Sequence edits in a nanobody against a GST N-terminal domain protein

The target is a GST N-terminal domain-containing protein from Actinomycetota, or possibly one domain of it. The site combines a helical patch with a neighbouring strand, and the binder is a 118-residue nanobody.

Target sequence: MLELFQTEWCPGSRRIRQRLTELGLDYLNHQVPVEREQRTLLFGLTGSDTVPTLLLEDGSALVGEEEILAYLERHYDESEQADAHRAKAAKARRRYLEEECGCSPLLTH

Starting nanobody: QLQLVESGGGLVQAGGSLRLSCTASGSSDLAGWFRQGPGKEREFVASIKSSGGSTYYADSVKGRFTISRDNAKNTLYLQMNSLKSEDTAVYYCAATQRFTVLHYKIHWGKGTRVTVSS

Folding the sequences together gives this model.
Amino acid sequence: MLELFQTEWCPGSRRIRQRLTELGLDYLNHQVPVEREQRTLLFGLTGSDTVPTLLLEDGSALVGEEEILAYLERHYDESEQADAHRAKAAKARRRYLEEECGCSPLLTH
Amino acid sequence: QLQLVESGGGLVQAGGSLRLSCTASGSSDLAGWFRQGPGKEREFVASIKSSGGSTYYADSVKGRFTISRDNAKNTLYLQMNSLKSEDTAVYYCAATQRFTVLHYKIHWGKGTRVTVSS
Repeated sequence: MLELFQTEWCPGSRRIRQRLTELGLDYLNHQVPVEREQRTLLFGLTGSDTVPTLLLEDGSALVGEEEILAYLERHYDESEQADAHRAKAAKARRRYLEEECGCSPLLTH
Repeated sequence: QLQLVESGGGLVQAGGSLRLSCTASGSSDLAGWFRQGPGKEREFVASIKSSGGSTYYADSVKGRFTISRDNAKNTLYLQMNSLKSEDTAVYYCAATQRFTVLHYKIHWGKGTRVTVSS
């Protein structure tokens, strides 16, 4: 099982989550603290508090968005659903920017 | 393949002591102890760097646990004093080899069980 150390607010983490989805890969999500000094498991494993970090099934750990993407491009083919997943992401981004997501509070009225 | 073998686990009364050992088949850049309690996620306990011998501890074990290493024997130790029921877990040795600043290899032992009774 692939394991990803990441946060919701990190652009690099978001890119890797999206890429794993485009490739049809399952992974265990490690939601690390926003506070870097509290990422003790990640620090204990790698000596680093950097996200995203991807743990591979063979025990390898790849640190950073660029290193992870380079590995994924070399080792996996896109899933049959990759175009659908990219389209969903683009649609979600447009909806949030245009206030059509259904999450706008009445206060904005 | 770097192999890690833990030993020294067992049943101990609260307030007691145990020493865990982990023998490695080779050297590493970072070595440490992790634990997983019943129904809990794996957590960091302590680590030691091969260069400089710097040690790091989780807040929950500071002052009670001491990590050390015998480089001649490729053996990592965890001295656990003043044990509490909360320390009950399977304890895992891990060793990390660094290939580049962005690429590591983490090796795990199979674990040794520590049970702290009241």

All structures and outcomes here are computed predictions, not measurements. Numbering is sequential along each chain rather than by an antibody scheme, and residues belong to the nanobody unless marked as the target's.

At the start, F34, F44, Y56 and W108 rest against the target helix between T40 and L45, while the backbones of L102, Y104 and I106 hydrogen-bond to target V63, A61 and G59. Each step edits the parent sequence, the best design so far, and is compared with it.

1. Q: K105 forms a salt bridge with target D58, hydrogen-bonds to its backbone and touches target G59. What does K105R do? A: The variant ranks lower and has no reliable pose. Arginine keeps the charge, so side-chain shape may matter here.

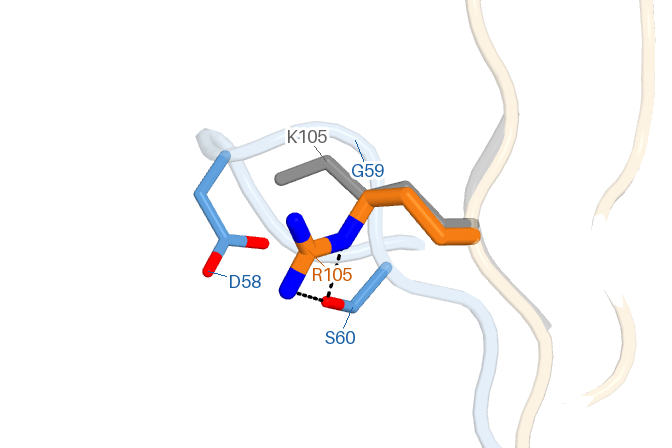
K105R beside target D58, G59 and S60, with the old side chain gray, the new one orange and target residues blue. In every panel, a dashed line is a polar contact in that particular model; the text counts only contacts that most of the models share.

2. Q: How does K105N, replacing the same partner of target D58 and G59, fare? A: It is disfavored by the calculation, and K105 stays. Its placement is uncertain, but short, neutral asparagine probably cannot reproduce lysine's contacts.

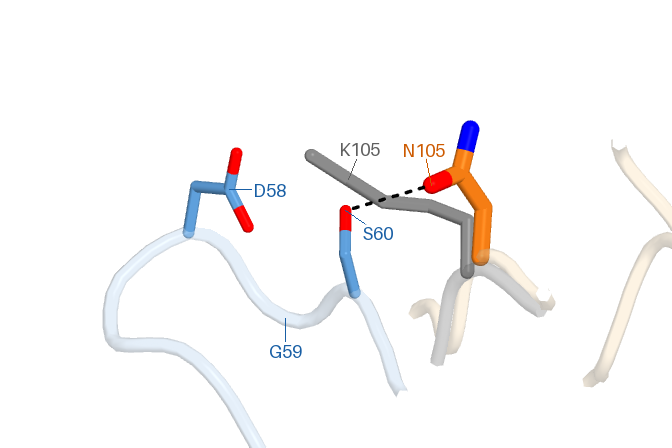
K105N beside target D58, G59 and S60.

3. Q: V101 has no consistent contact with the target. What follows from V101P? A: The design is predicted to bind better and becomes the parent sequence. Proline makes no consistent contact either, so contacts do not explain the gain. Its ring may stiffen the loop just ahead of the segment that pairs with the target strand.

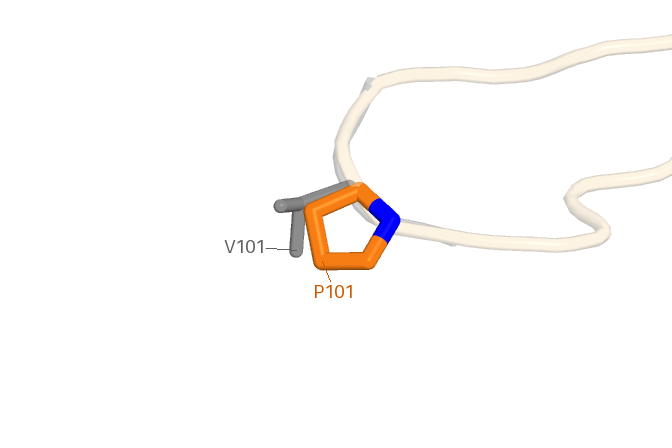
V101P, with no target residue near enough to draw.

4. Q: T96 hydrogen-bonds to the backbone of target L45, and H103 lies against target L62. What happens with T96W and H103V together? A: The pair ranks far lower, with no dependable pose. Tryptophan may crowd the helix, though the two effects cannot be separated.

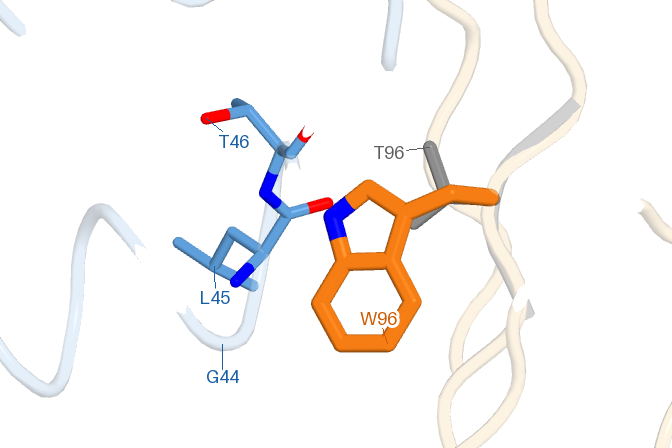
T96W laid onto the earlier design's pose, near target G44, L45 and T46.

5. Q: I106 touches target L45 and pairs its backbone with target G59. What is the effect of I106Q? A: Predicted binding is far worse, and the nanobody cannot be placed reliably. A polar amide probably suits this hydrophobic spot poorly.

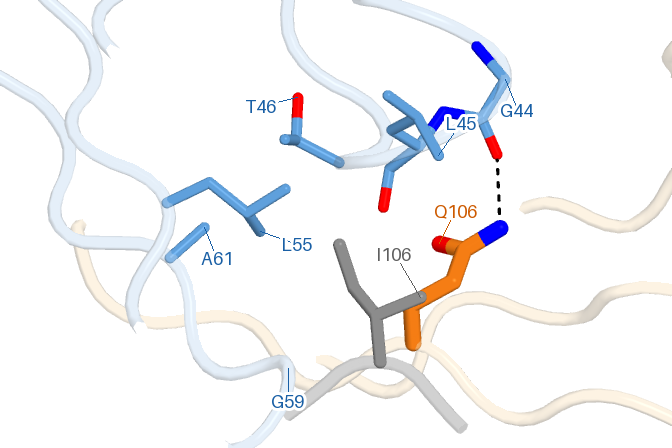
I106Q among target L45, L55, G59 and A61.

6. Q: L30 grazes target F43 through G47, while I106 meets target L45 and G59. How do L30F and I106E fare together? A: The calculation strongly disfavors them and settles on no clear pose. Burying a charge beside target L45 is a plausible cost, although L30F may contribute.

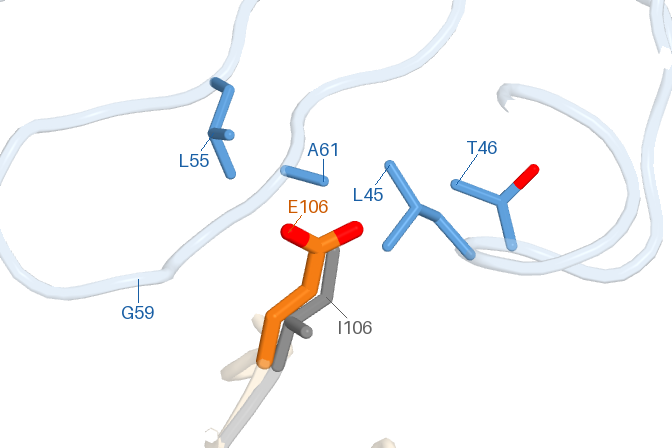
I106E laid onto the earlier design's pose, near target L45, L55 and G59.

7. Q: With L30 skimming the helix end and T96 bonded to the backbone of target L45, what do L30F and T96Y do? A: The variant ranks lower. F30 finds no lasting contact, while Y96 lies against target T46 and G47 and hydrogen-bonds to their backbones. T100 and H103 gain hydrogen bonds to target E67 and S60, and H103 meets target Y71. However, F34 loses target L41 and L45, and K105 loses target G59. The lost packing may outweigh the gains.

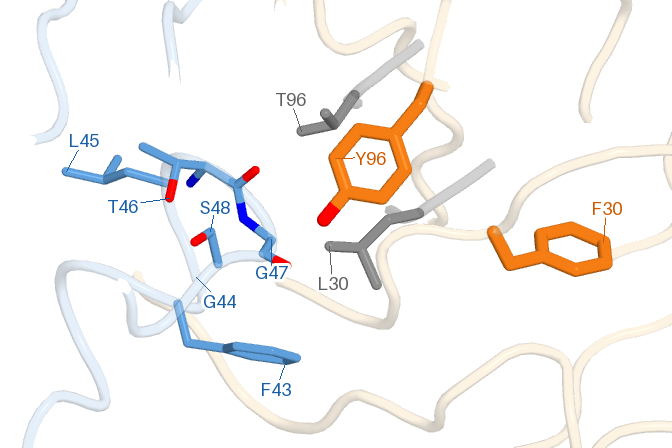
T96Y and L30F beside target F43 through S48.

8. Q: Y104 touches target T46 and V63 and pairs with target A61, while K105 contacts target D58 and G59. What comes of Y104W with K105H? A: This design is predicted to bind far worse. No trustworthy pose emerges. Tryptophan may be too bulky, but this step alone cannot apportion the loss.

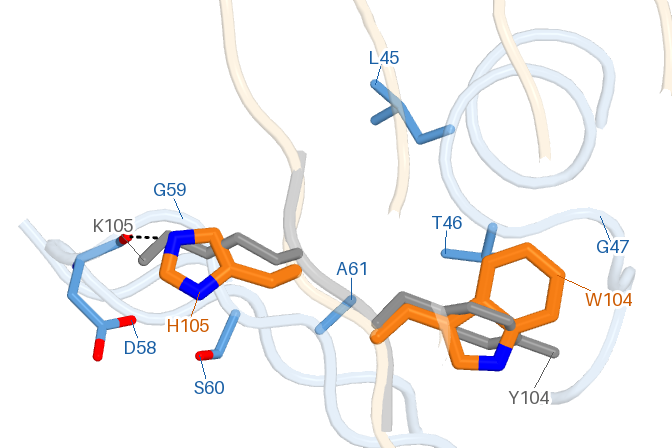
Y104W and K105H near target T46, D58, G59 and A61.

9. Q: I106 rests on target L45. What does shortening it by one carbon, I106V, do? A: The edit is disfavored. Valine keeps the backbone bond to target G59 but touches target L55 instead of L45, suggesting that isoleucine's reach to the helix matters.

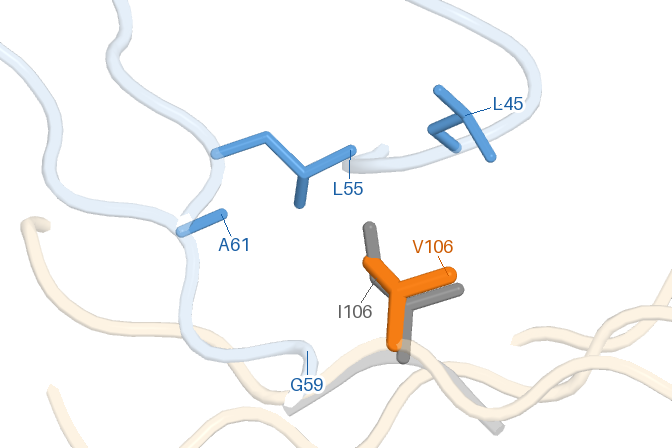
I106V among target L45, L55, G59 and A61.

10. Q: K105 bonds to the backbone of target D58 and touches target G59. How does K105H fare alone? A: It ranks lower, though less severely than with Y104W, which suggests that tryptophan adds its own cost. Histidine keeps both contacts and adds a hydrogen bond to target S60, so contacts do not explain the drop.

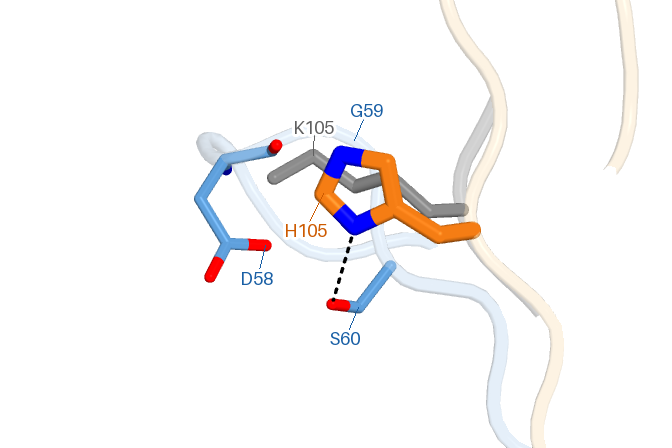
K105H beside target D58, G59 and S60.

11. Q: The Y104 side chain lies against target T46 and V63. What happens when Y104F removes its hydroxyl? A: Binding is predicted to be worse. F104 retains target V63 and the backbone bond to target A61 but loses target T46, and K105 slips off target G59. Those lost contacts may account for the decline.

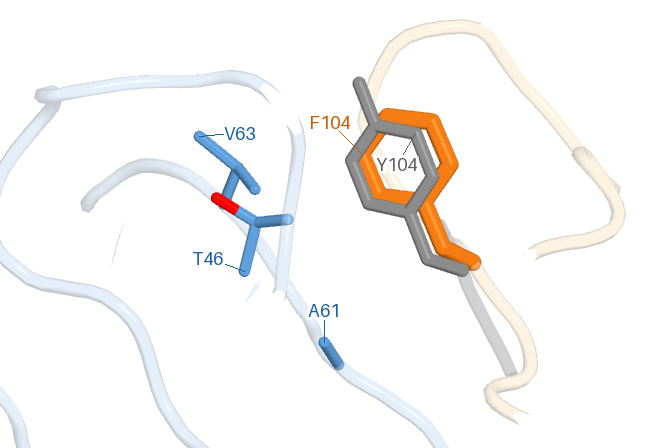
Y104F beside target T46, A61 and V63.

12. Q: L30 only brushes target F43 through G47. What does L30W do? A: It ranks far lower, leaving the pose unresolved. There may be too little room for so large a ring system at the helix end.

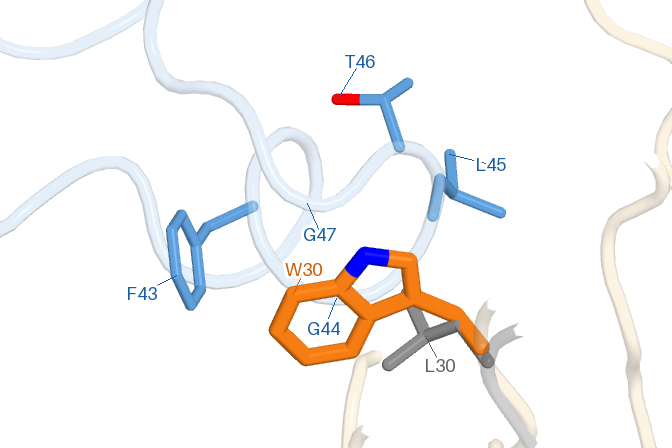
L30W beside target F43 through G47.

13. Q: L102 touches target V63 and E67, and Y104 touches target T46 and V63. What results from L102K with Y104L? A: The calculation favors the pair, and both enter the parent sequence. These contacts and the backbone pairing persist, L104 adds packing against target A61, and R98 gains a hydrogen bond to the backbone of target T46. Lysine may complement acidic target E67 and leucine may fit more snugly, but neither edit can be credited alone.

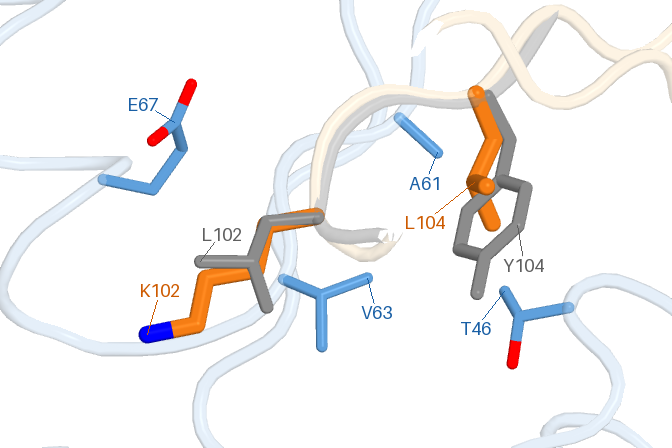
Y104L and L102K near target T46, A61, V63 and E67.

14. Q: K102 pairs with target V63 and lies against target E67. What does the charge reversal K102D do? A: The variant is predicted to bind far worse and has no reliable pose. Repulsion from target E67 is a likely cause.

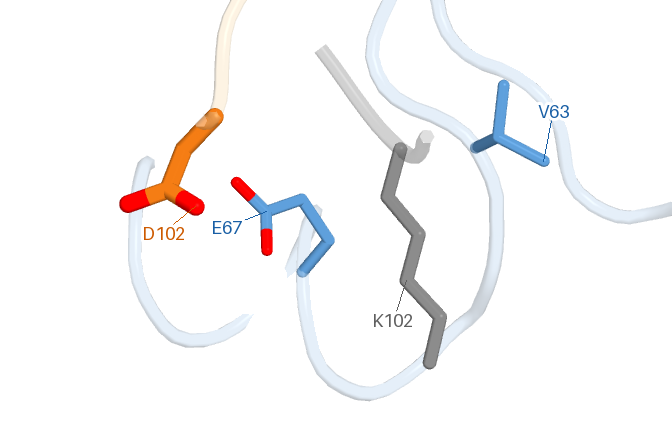
K102D laid onto the earlier design's pose, near target V63 and E67.

15. Q: L30 still makes only glancing contact with target F43 through G47. How does L30M compare? A: It ranks about the same, so the parent sequence keeps L30. Methionine settles against target G47, and its flexibility may let it fit where tryptophan does not.

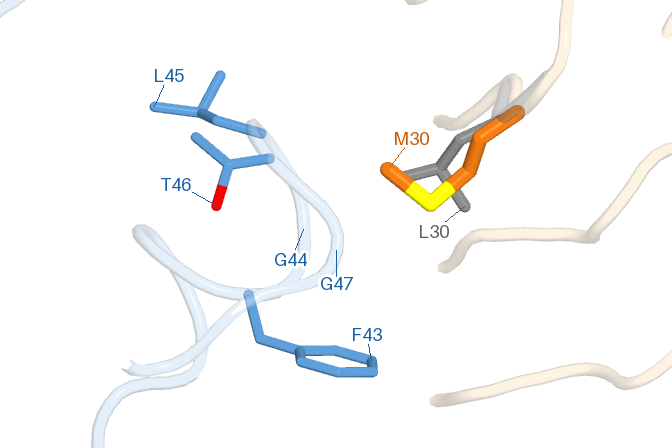
L30M beside target F43 through G47.

16. Q: H103 sits against target L62. What is the effect of H103R? A: The design ranks higher and becomes the parent sequence. Arginine lies against target E67 instead. Its positive charge probably suits that acidic neighbour, although no salt bridge is modelled.

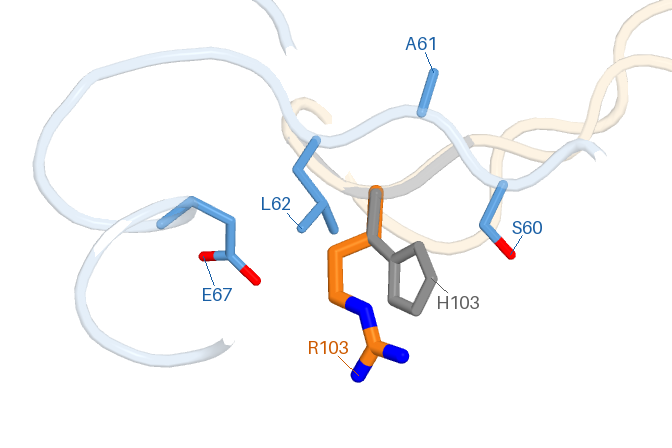
H103R near target S60, A61, L62 and E67.

17. Q: K102 touches target V63 and E67, now with R103 alongside. What does K102D do in this setting? A: It is disfavored, and K102 stays. Aspartate keeps the backbone bond to target V63 but puts its negative charge against target E67, while R103 comes close to positive target R74. Both like-charge encounters probably carry a cost.

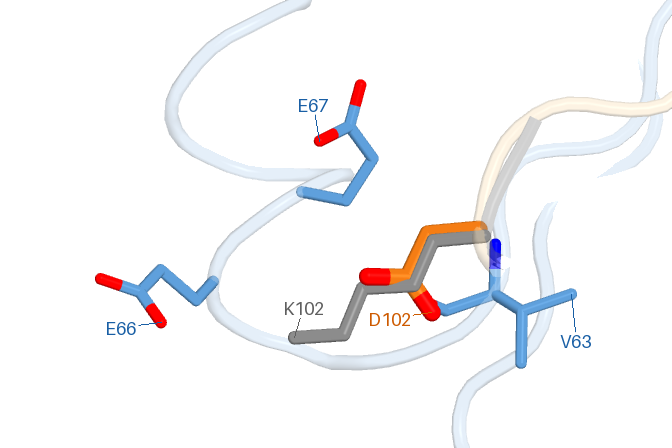
K102D near target V63, E66 and E67.

The best design overall comes from step 16. It carries V101P, L102K, H103R and Y104L and is predicted to bind far better than the start, with a confidently modelled interface.

Final nanobody: QLQLVESGGGLVQAGGSLRLSCTASGSSDLAGWFRQGPGKEREFVASIKSSGGSTYYADSVKGRFTISRDNAKNTLYLQMNSLKSEDTAVYYCAATQRFTPKRLKIHWGKGTRVTVSS

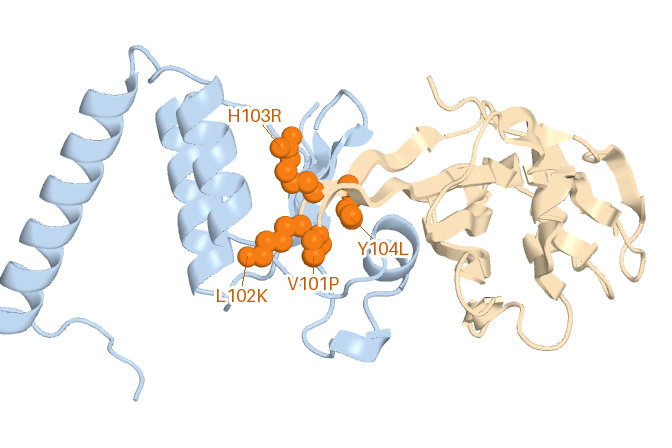
The final complex, with the target pale blue, the nanobody pale orange and side chains that differ from the start as orange spheres.

Against this target, the predictions favor a binder that pairs the backbones of positions 102, 104 and 106 with the target strand and covers the helix with aromatic F34, F44, Y56 and W108, although those four are never varied. T96 and R98 add hydrogen bonds to the backbone at the helix end. The preferred side chains are proline at 101, positive residues at 102 and 103 near target E67, leucine at 104 (tested only alongside the change at 102), lysine at 105 by target D58, and isoleucine at 106 reaching target L45.

The predictions disfavor an acid at 102, a polar or shorter side chain at 106, arginine, asparagine or histidine at 105, phenylalanine at 104, and tryptophan at 30. Combinations that put large rings at 96 or tryptophan at 104 also rank lower, and extra hydrogen bonds alone do not ensure better predicted binding.